# Nanobody mutations against a Dehalococcoides Xre family protein

The target is a putative Xre family DNA-binding protein from Dehalococcoides.

Target sequence: MVRVELKREALEKNLIRQNCSKKELAYRIGVSRSYLSGVCSGRIEPSASMRQRFLEYFKCTFDDLFLIRDGEKCKTN

Starting nanobody, numbered sequentially along the chain: DVQLVESGGGLVNPGGSLRLSCAASGRTISTDAVGWFRQAPGKEREFVVAISPSGSTYDAVSLEGRFTISRDNAKNTVYLQINSLRPEDTAVYYCASFEDDDDADYSDEFFYDYWGQGTLVTVSS

The two are predicted to dock like this:
Amino acid sequence: MVRVELKREALEKNLIRQNCSKKELAYRIGVSRSYLSGVCSGRIEPSASMRQRFLEYFKCTFDDLFLIRDGEKCKTN
Amino acid sequence: DVQLVESGGGLVNPGGSLRLSCAASGRTISTDAVGWFRQAPGKEREFVVAISPSGSTYDAVSLEGRFTISRDNAKNTVYLQINSLRPEDTAVYYCASFEDDDDADYSDEFFYDYWGQGTLVTVSS
């Protein structure tokens, strides 16, 4: 299984370029700041549709803002 | 643009006290949550204390109430009173703020949009 994570530093840089607070971002893409925090920390995995909202807002590509990580376990099958 | 400028750091003996100031410009912080964070050498930055626009305060339980935050909206300034200083309190102290609402988590760094550059507090023996 793979897991998609948001690149926190990339998000912060994009917010700066847009002169945009986290409150404003949350409002614009239709989520709470708590949700954004969860996504940035890796506690919440953003859905494909949610990822698309980020990409459309920032006008960037998947690799600019997200990374794919192996959903690692202590053991393999 | 918004600036937060911390001041009041310095070298102090154990058991001493310091008052740090955070002066804001570029926005009125009376409707903001304002918090203090600190980063000791080689450690992650950690939450210290915050104050809401209504004056409610939130502090890290591990700090045992030695850190008191207050605000002076007329001066657009927030203060951190640090009492009974210990060597482990040595850190760079950062002031930060965000626009408050019902969805706030005052201890979560993610919520803070504006950050100062920090002021160094050194506690020696």

Every structure and binding effect described here is a computed prediction, and nothing has been measured.

1. What does D100E+D108H do in the binder's CDR3 loop? It comes out far behind the starting design in the prediction. D100 only grazes the target's K23 and R33, while D108 hydrogen-bonds to target S37. The variant cannot be placed reliably on the target. Histidine may spoil that bond, but the longer acid at 100 could also contribute.

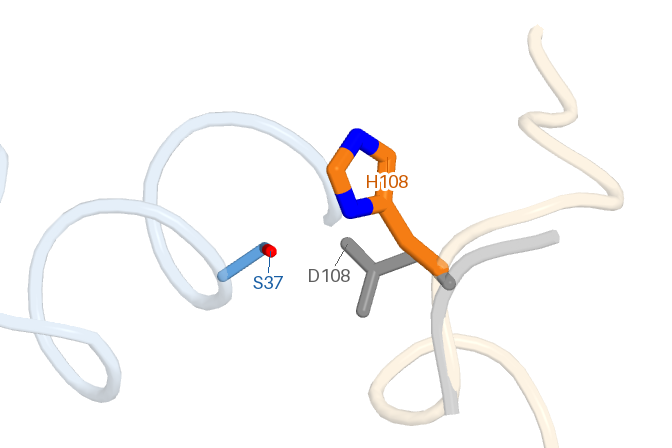
D108H beside target S37, with the old side chain in gray, the new one in orange and target residues in blue. Throughout, dashed lines are the polar contacts of just the one model drawn; some don't hold up in repeat predictions, and the text doesn't count them.

2. How does D103S+D113W fare, also in CDR3? The pair is predicted to be strongly deleterious. Binder D103 merely brushes target S34, but D113 rests against target S21 and hydrogen-bonds to the backbone of K22. No dependable binding arrangement emerges afterward. Tryptophan is bulky and lacks aspartate's hydrogen-bond-accepting oxygens, a plausible cause, though both mutations also remove a negative charge.

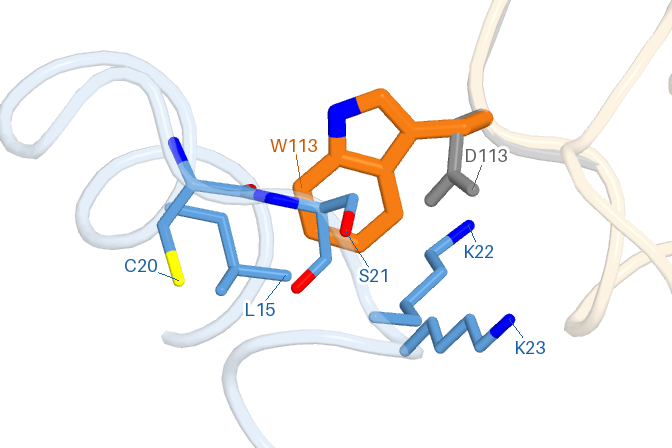
D113W laid onto the earlier design's pose, with target L15, C20, S21, K22 and K23.

3. Can leucine stand in for phenylalanine in CDR3, as F110L? The prediction puts it far behind. Binder F110 lies against the target's helical residues K22, L36, S37 and C40, and its backbone hydrogen-bonds to K22. With leucine, the placement becomes uncertain. Since leucine is also hydrophobic, the size and flat shape of the ring probably matter.

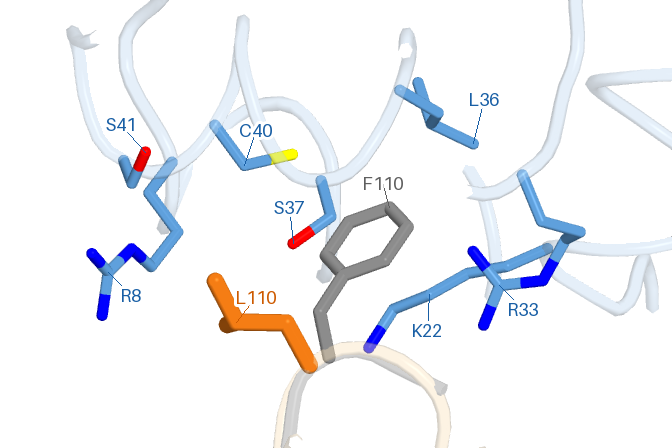
F110L among target residues including K22, L36, S37 and C40.

4. What follows from S107A+F111Y in CDR3? It comes out ahead in the prediction and becomes the running best. Binder position 107 has no lasting target contact as either residue. F111 leans on target R33 and S34; Y111 keeps the R33 contact and hydrogen-bonds to the S34 backbone. Nearby, binder D101 adds a salt bridge with target K23 to its existing one with R33, and binder D103 now nestles against R33 and forms a salt bridge with it. The new hydroxyl may help seat the loop, although an indirect effect of alanine cannot be excluded.

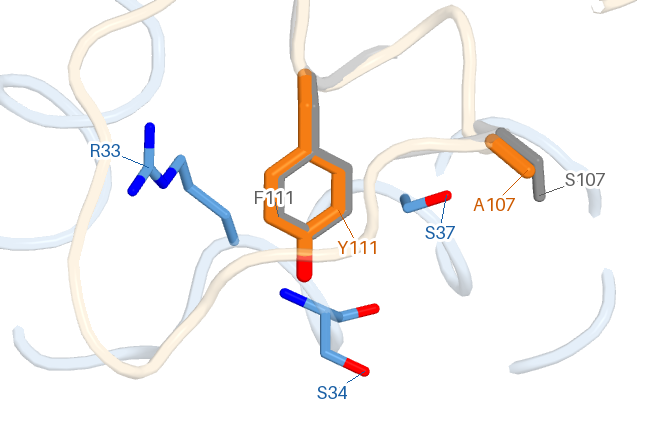
S107A+F111Y, with target R33, S34 and S37.

5. What about a larger ring at that position, Y111W? This is predicted to be highly deleterious. Binder Y111 touches target R33 and bonds to the S34 backbone, whereas the tryptophan variant finds no convincing fit. The earlier phenylalanine manages without a hydroxyl, so the bulk or shape of the double ring is the likelier problem.

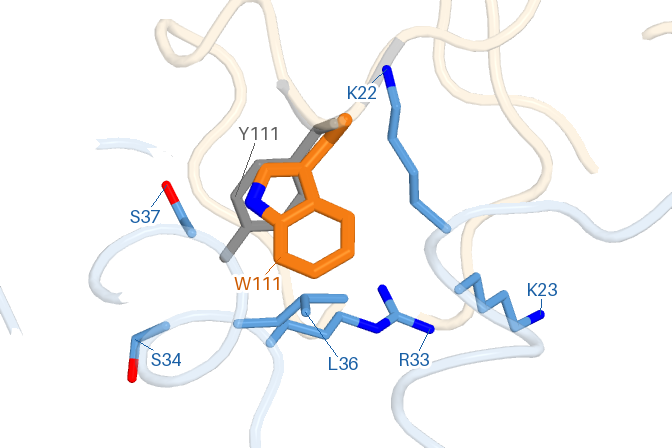
Y111W, with target residues including R33, S34 and S37.

6. How does the CDR3 loop take E99P+D101Y? It falls far behind the running best in the prediction. Binder E99 lies along target K23 and makes a backbone hydrogen bond to R33, while D101 forms salt bridges with both. The new contacts cannot be established. Two acids disappear beside two basic residues, and proline also constrains the backbone, so either mutation could be responsible.

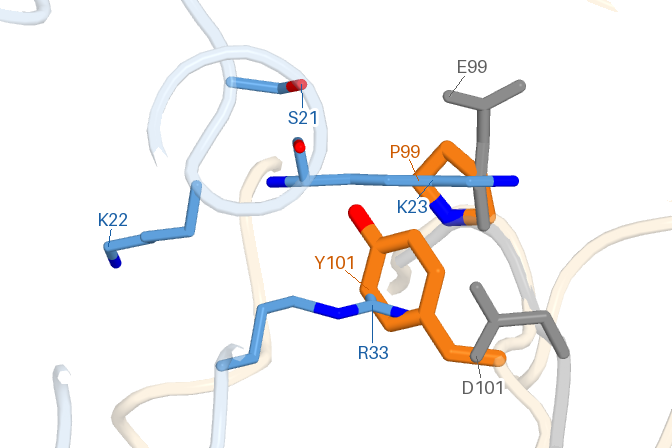
E99P+D101Y laid onto the earlier design's pose, with target S21, K22, K23 and R33.

7. Do small hydroxyl-bearing side chains suit CDR3, as in Y111S+D113T? A large deleterious effect is predicted, with no reliable model of the complex. Serine lacks the ring that binder Y111 sets against target R33 and is probably too short to reach the S34 backbone. Threonine lacks the carboxylate that D113 offers the target's K22 backbone. Their separate costs are unknown.

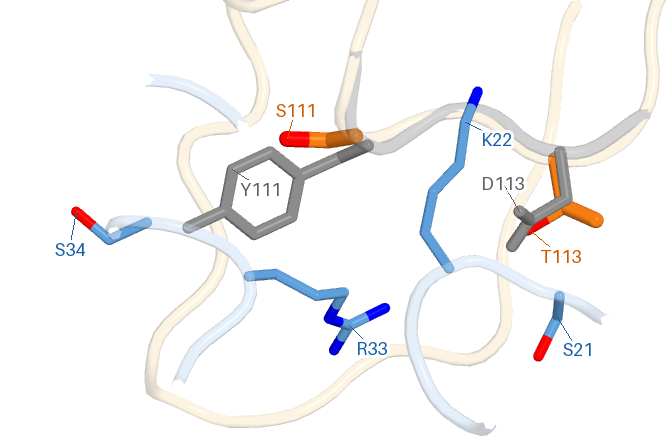
Y111S+D113T laid onto the earlier design's pose, with target S21, K22, R33 and S34.

8. What happens with D103Q+F110W? The prediction leaves this pair far behind. Binder D103 engages target R33 through close contact, a salt bridge and a hydrogen bond to its backbone. F110 occupies its usual patch, here also reaching target L11. The variant's position is unresolved. Glutamine cannot make the salt bridge and tryptophan may crowd the patch, but this round cannot separate the two.

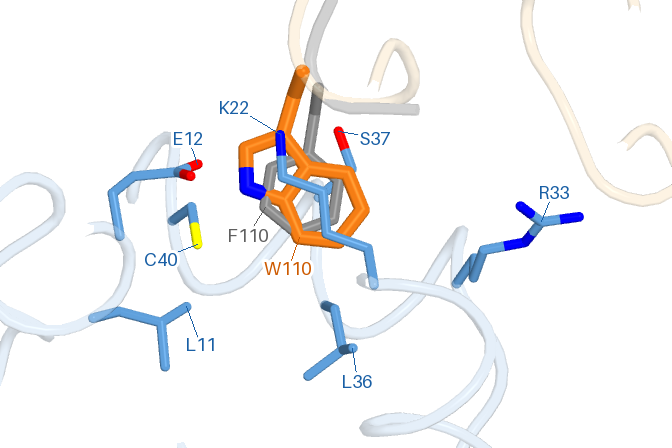
F110W among target residues including L11, K22, L36, S37 and C40.

9. Could an acid serve near target K22, through F110D? It is predicted to be strongly deleterious. The binder's ring covers target L11, K22, L36, S37 and C40, and with aspartate no trustworthy arrangement is found. A short, charged side chain probably gives up nonpolar contact that the nearby lysine cannot repay.

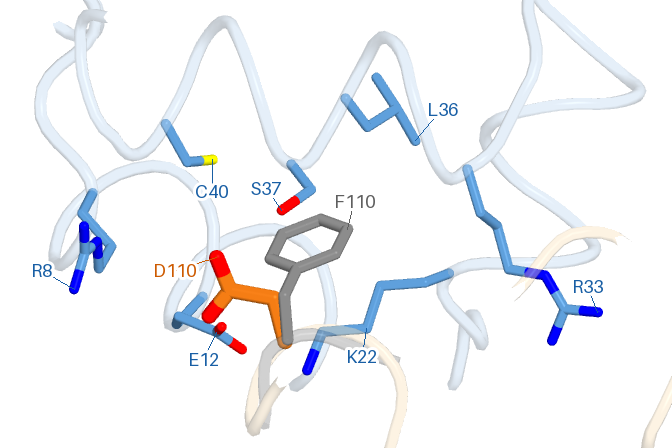
F110D laid onto the earlier design's pose, with target residues including K22, L36, S37 and C40.

10. What does a hydroxyl do near the start of CDR3, in F98Y? The mutation is predicted to be beneficial and joins the running best. Binder F98 only skims target R33, whereas Y98 settles against it. Aromatic rings pair well with arginine's flat, charged end, and this fuller contact may explain the gain. No hydrogen bond from the hydroxyl to the target is seen.

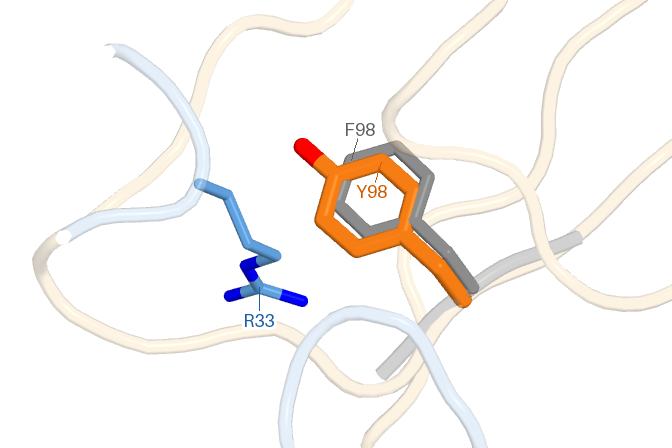
F98Y beside target R33.

11. And tyrosine one position along, E99Y? This comes out far behind in the prediction. Binder E99 now forms a salt bridge with target K23 as well as lying against it, and keeps its backbone bond to R33. The tyrosine variant has no clear docking position. Losing the charge pair is a likely cause, and fits round 6, which also removes this acid.

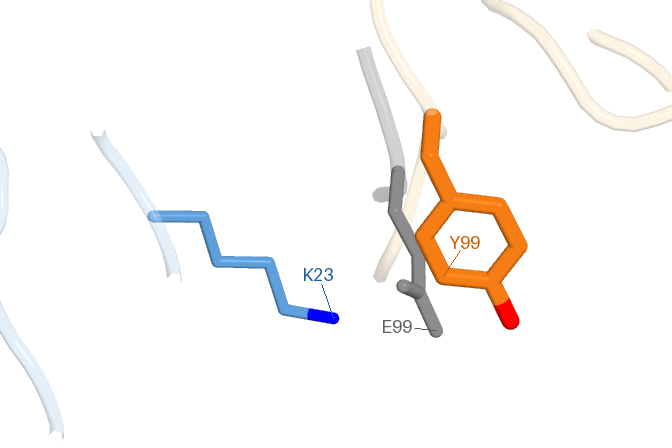
E99Y beside target K23.

12. Does F110D behave differently with Y98 in place? Its predicted effect is again severely deleterious. The binder loses the ring that meets target K22, L36, S37 and C40, and cannot be positioned with confidence. Better contact with R33 apparently does not compensate.

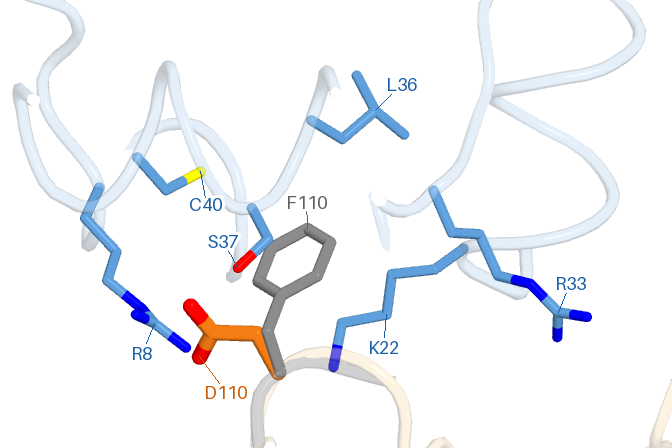
F110D laid onto the earlier design's pose, near target K22, L36, S37 and C40.

13. What does D113V do by itself? It trails the running best by a wide margin in the prediction, and the complex is left ill-defined. Binder D113 touches target S21 and hydrogen-bonds to the K22 backbone, a bond valine's side chain cannot make. Tryptophan and threonine at this position, each in a pair, also fall far behind, suggesting that the carboxylate matters.

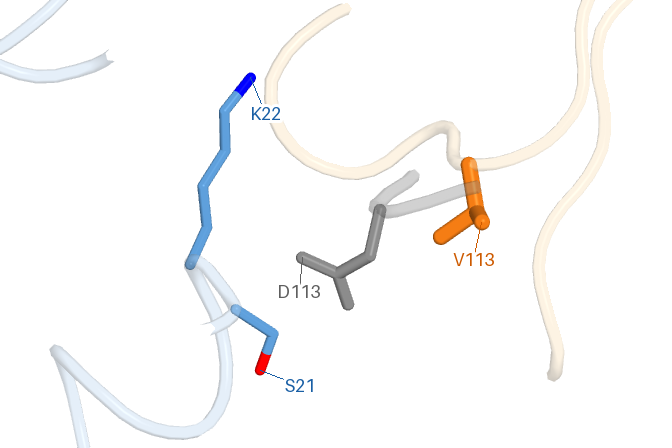
D113V beside target S21 and K22.

14. What is the effect of P53S, over in CDR2? It comes out ahead in the prediction and is carried into the running best. Neither proline nor serine at this binder position touches the target consistently, so the contacts do not explain the gain.

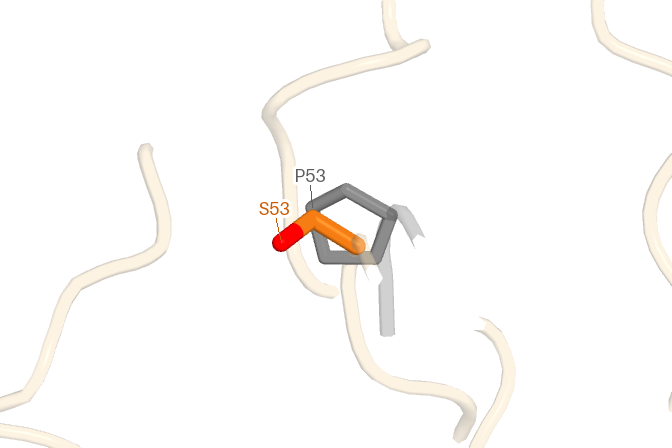
P53S, with no target residue close enough to be drawn.

15. How does F110D fare once S53 is present? The prediction once more puts it far behind. Binder F110 still meets target K22, L36, S37 and C40, and aspartate again leaves the placement in doubt. The same result in three backgrounds points to a need for the ring.

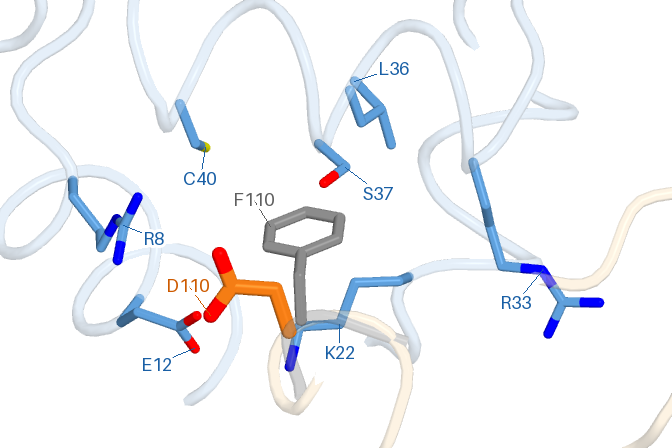
F110D laid onto the earlier design's pose, with target residues including K22, L36, S37 and C40.

16. What does reversing a CDR3 charge do, in D103R? It is predicted to be strongly deleterious. Binder D103 sits against target S32 and R33, holding R33 by a salt bridge and by hydrogen bonds involving both backbones. R103 keeps no consistent target contact. The salt bridge from binder D101 to target K23 also disappears, as does the bond from binder Y111 to the S34 backbone. Losing the attraction to R33, perhaps with added repulsion, probably unsettles the loop.

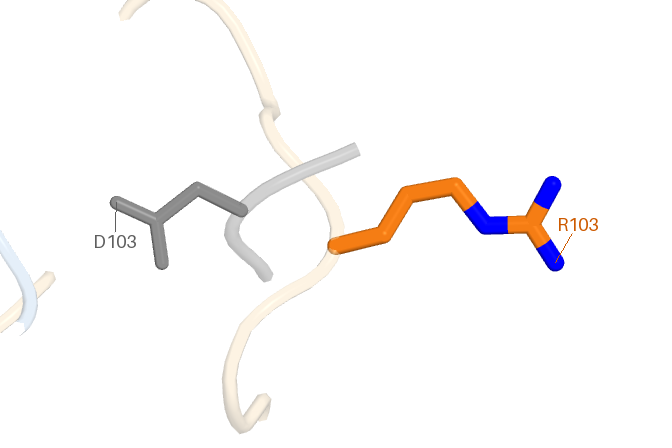
D103R, with the old binder laid onto the new pose and no target residue close enough to be drawn.

The best design overall carries P53S+F98Y+S107A+F111Y. It comes out far ahead of the start in the prediction, with a confidently modelled interface.

Final nanobody: DVQLVESGGGLVNPGGSLRLSCAASGRTISTDAVGWFRQAPGKEREFVVAISSSGSTYDAVSLEGRFTISRDNAKNTVYLQINSLRPEDTAVYYCASYEDDDDADYADEFYYDYWGQGTLVTVSS

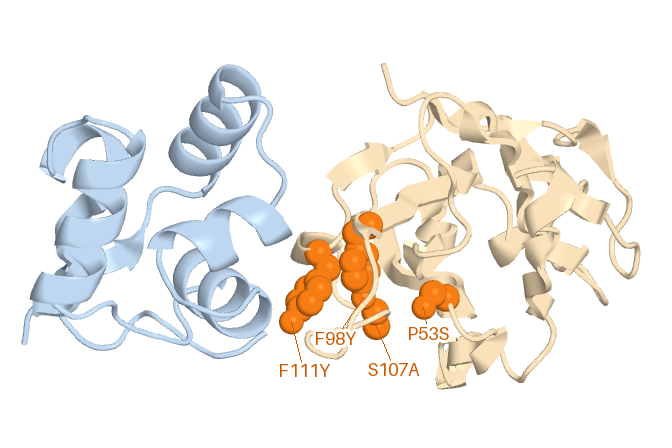
The final complex, with the target in pale blue, the binder in pale orange and side chains that differ from the start as orange spheres.

Against this target, the predictions favor a CDR3 that combines acids with well-fitted aromatic rings. The target's K23 and R33 call for binder E99, D101 and D103, with tyrosines at 98 and 111 flanking R33 and Y111 also bonding to the S34 backbone. The patch formed by target K22, L36, S37 and C40 favors phenylalanine at binder 110. Target K22 is further held by the backbones of F110 and Y112 and by aspartate at 113, while D108 bonds to target S37. The evidence for D101 and D108 is less direct, since each changes only as part of a pair. Away from the interface, serine is favored at 53 for reasons that remain unclear. The predictions argue against removing or reversing the interface acids, replacing F110 with leucine or aspartate, and enlarging Y111 to tryptophan.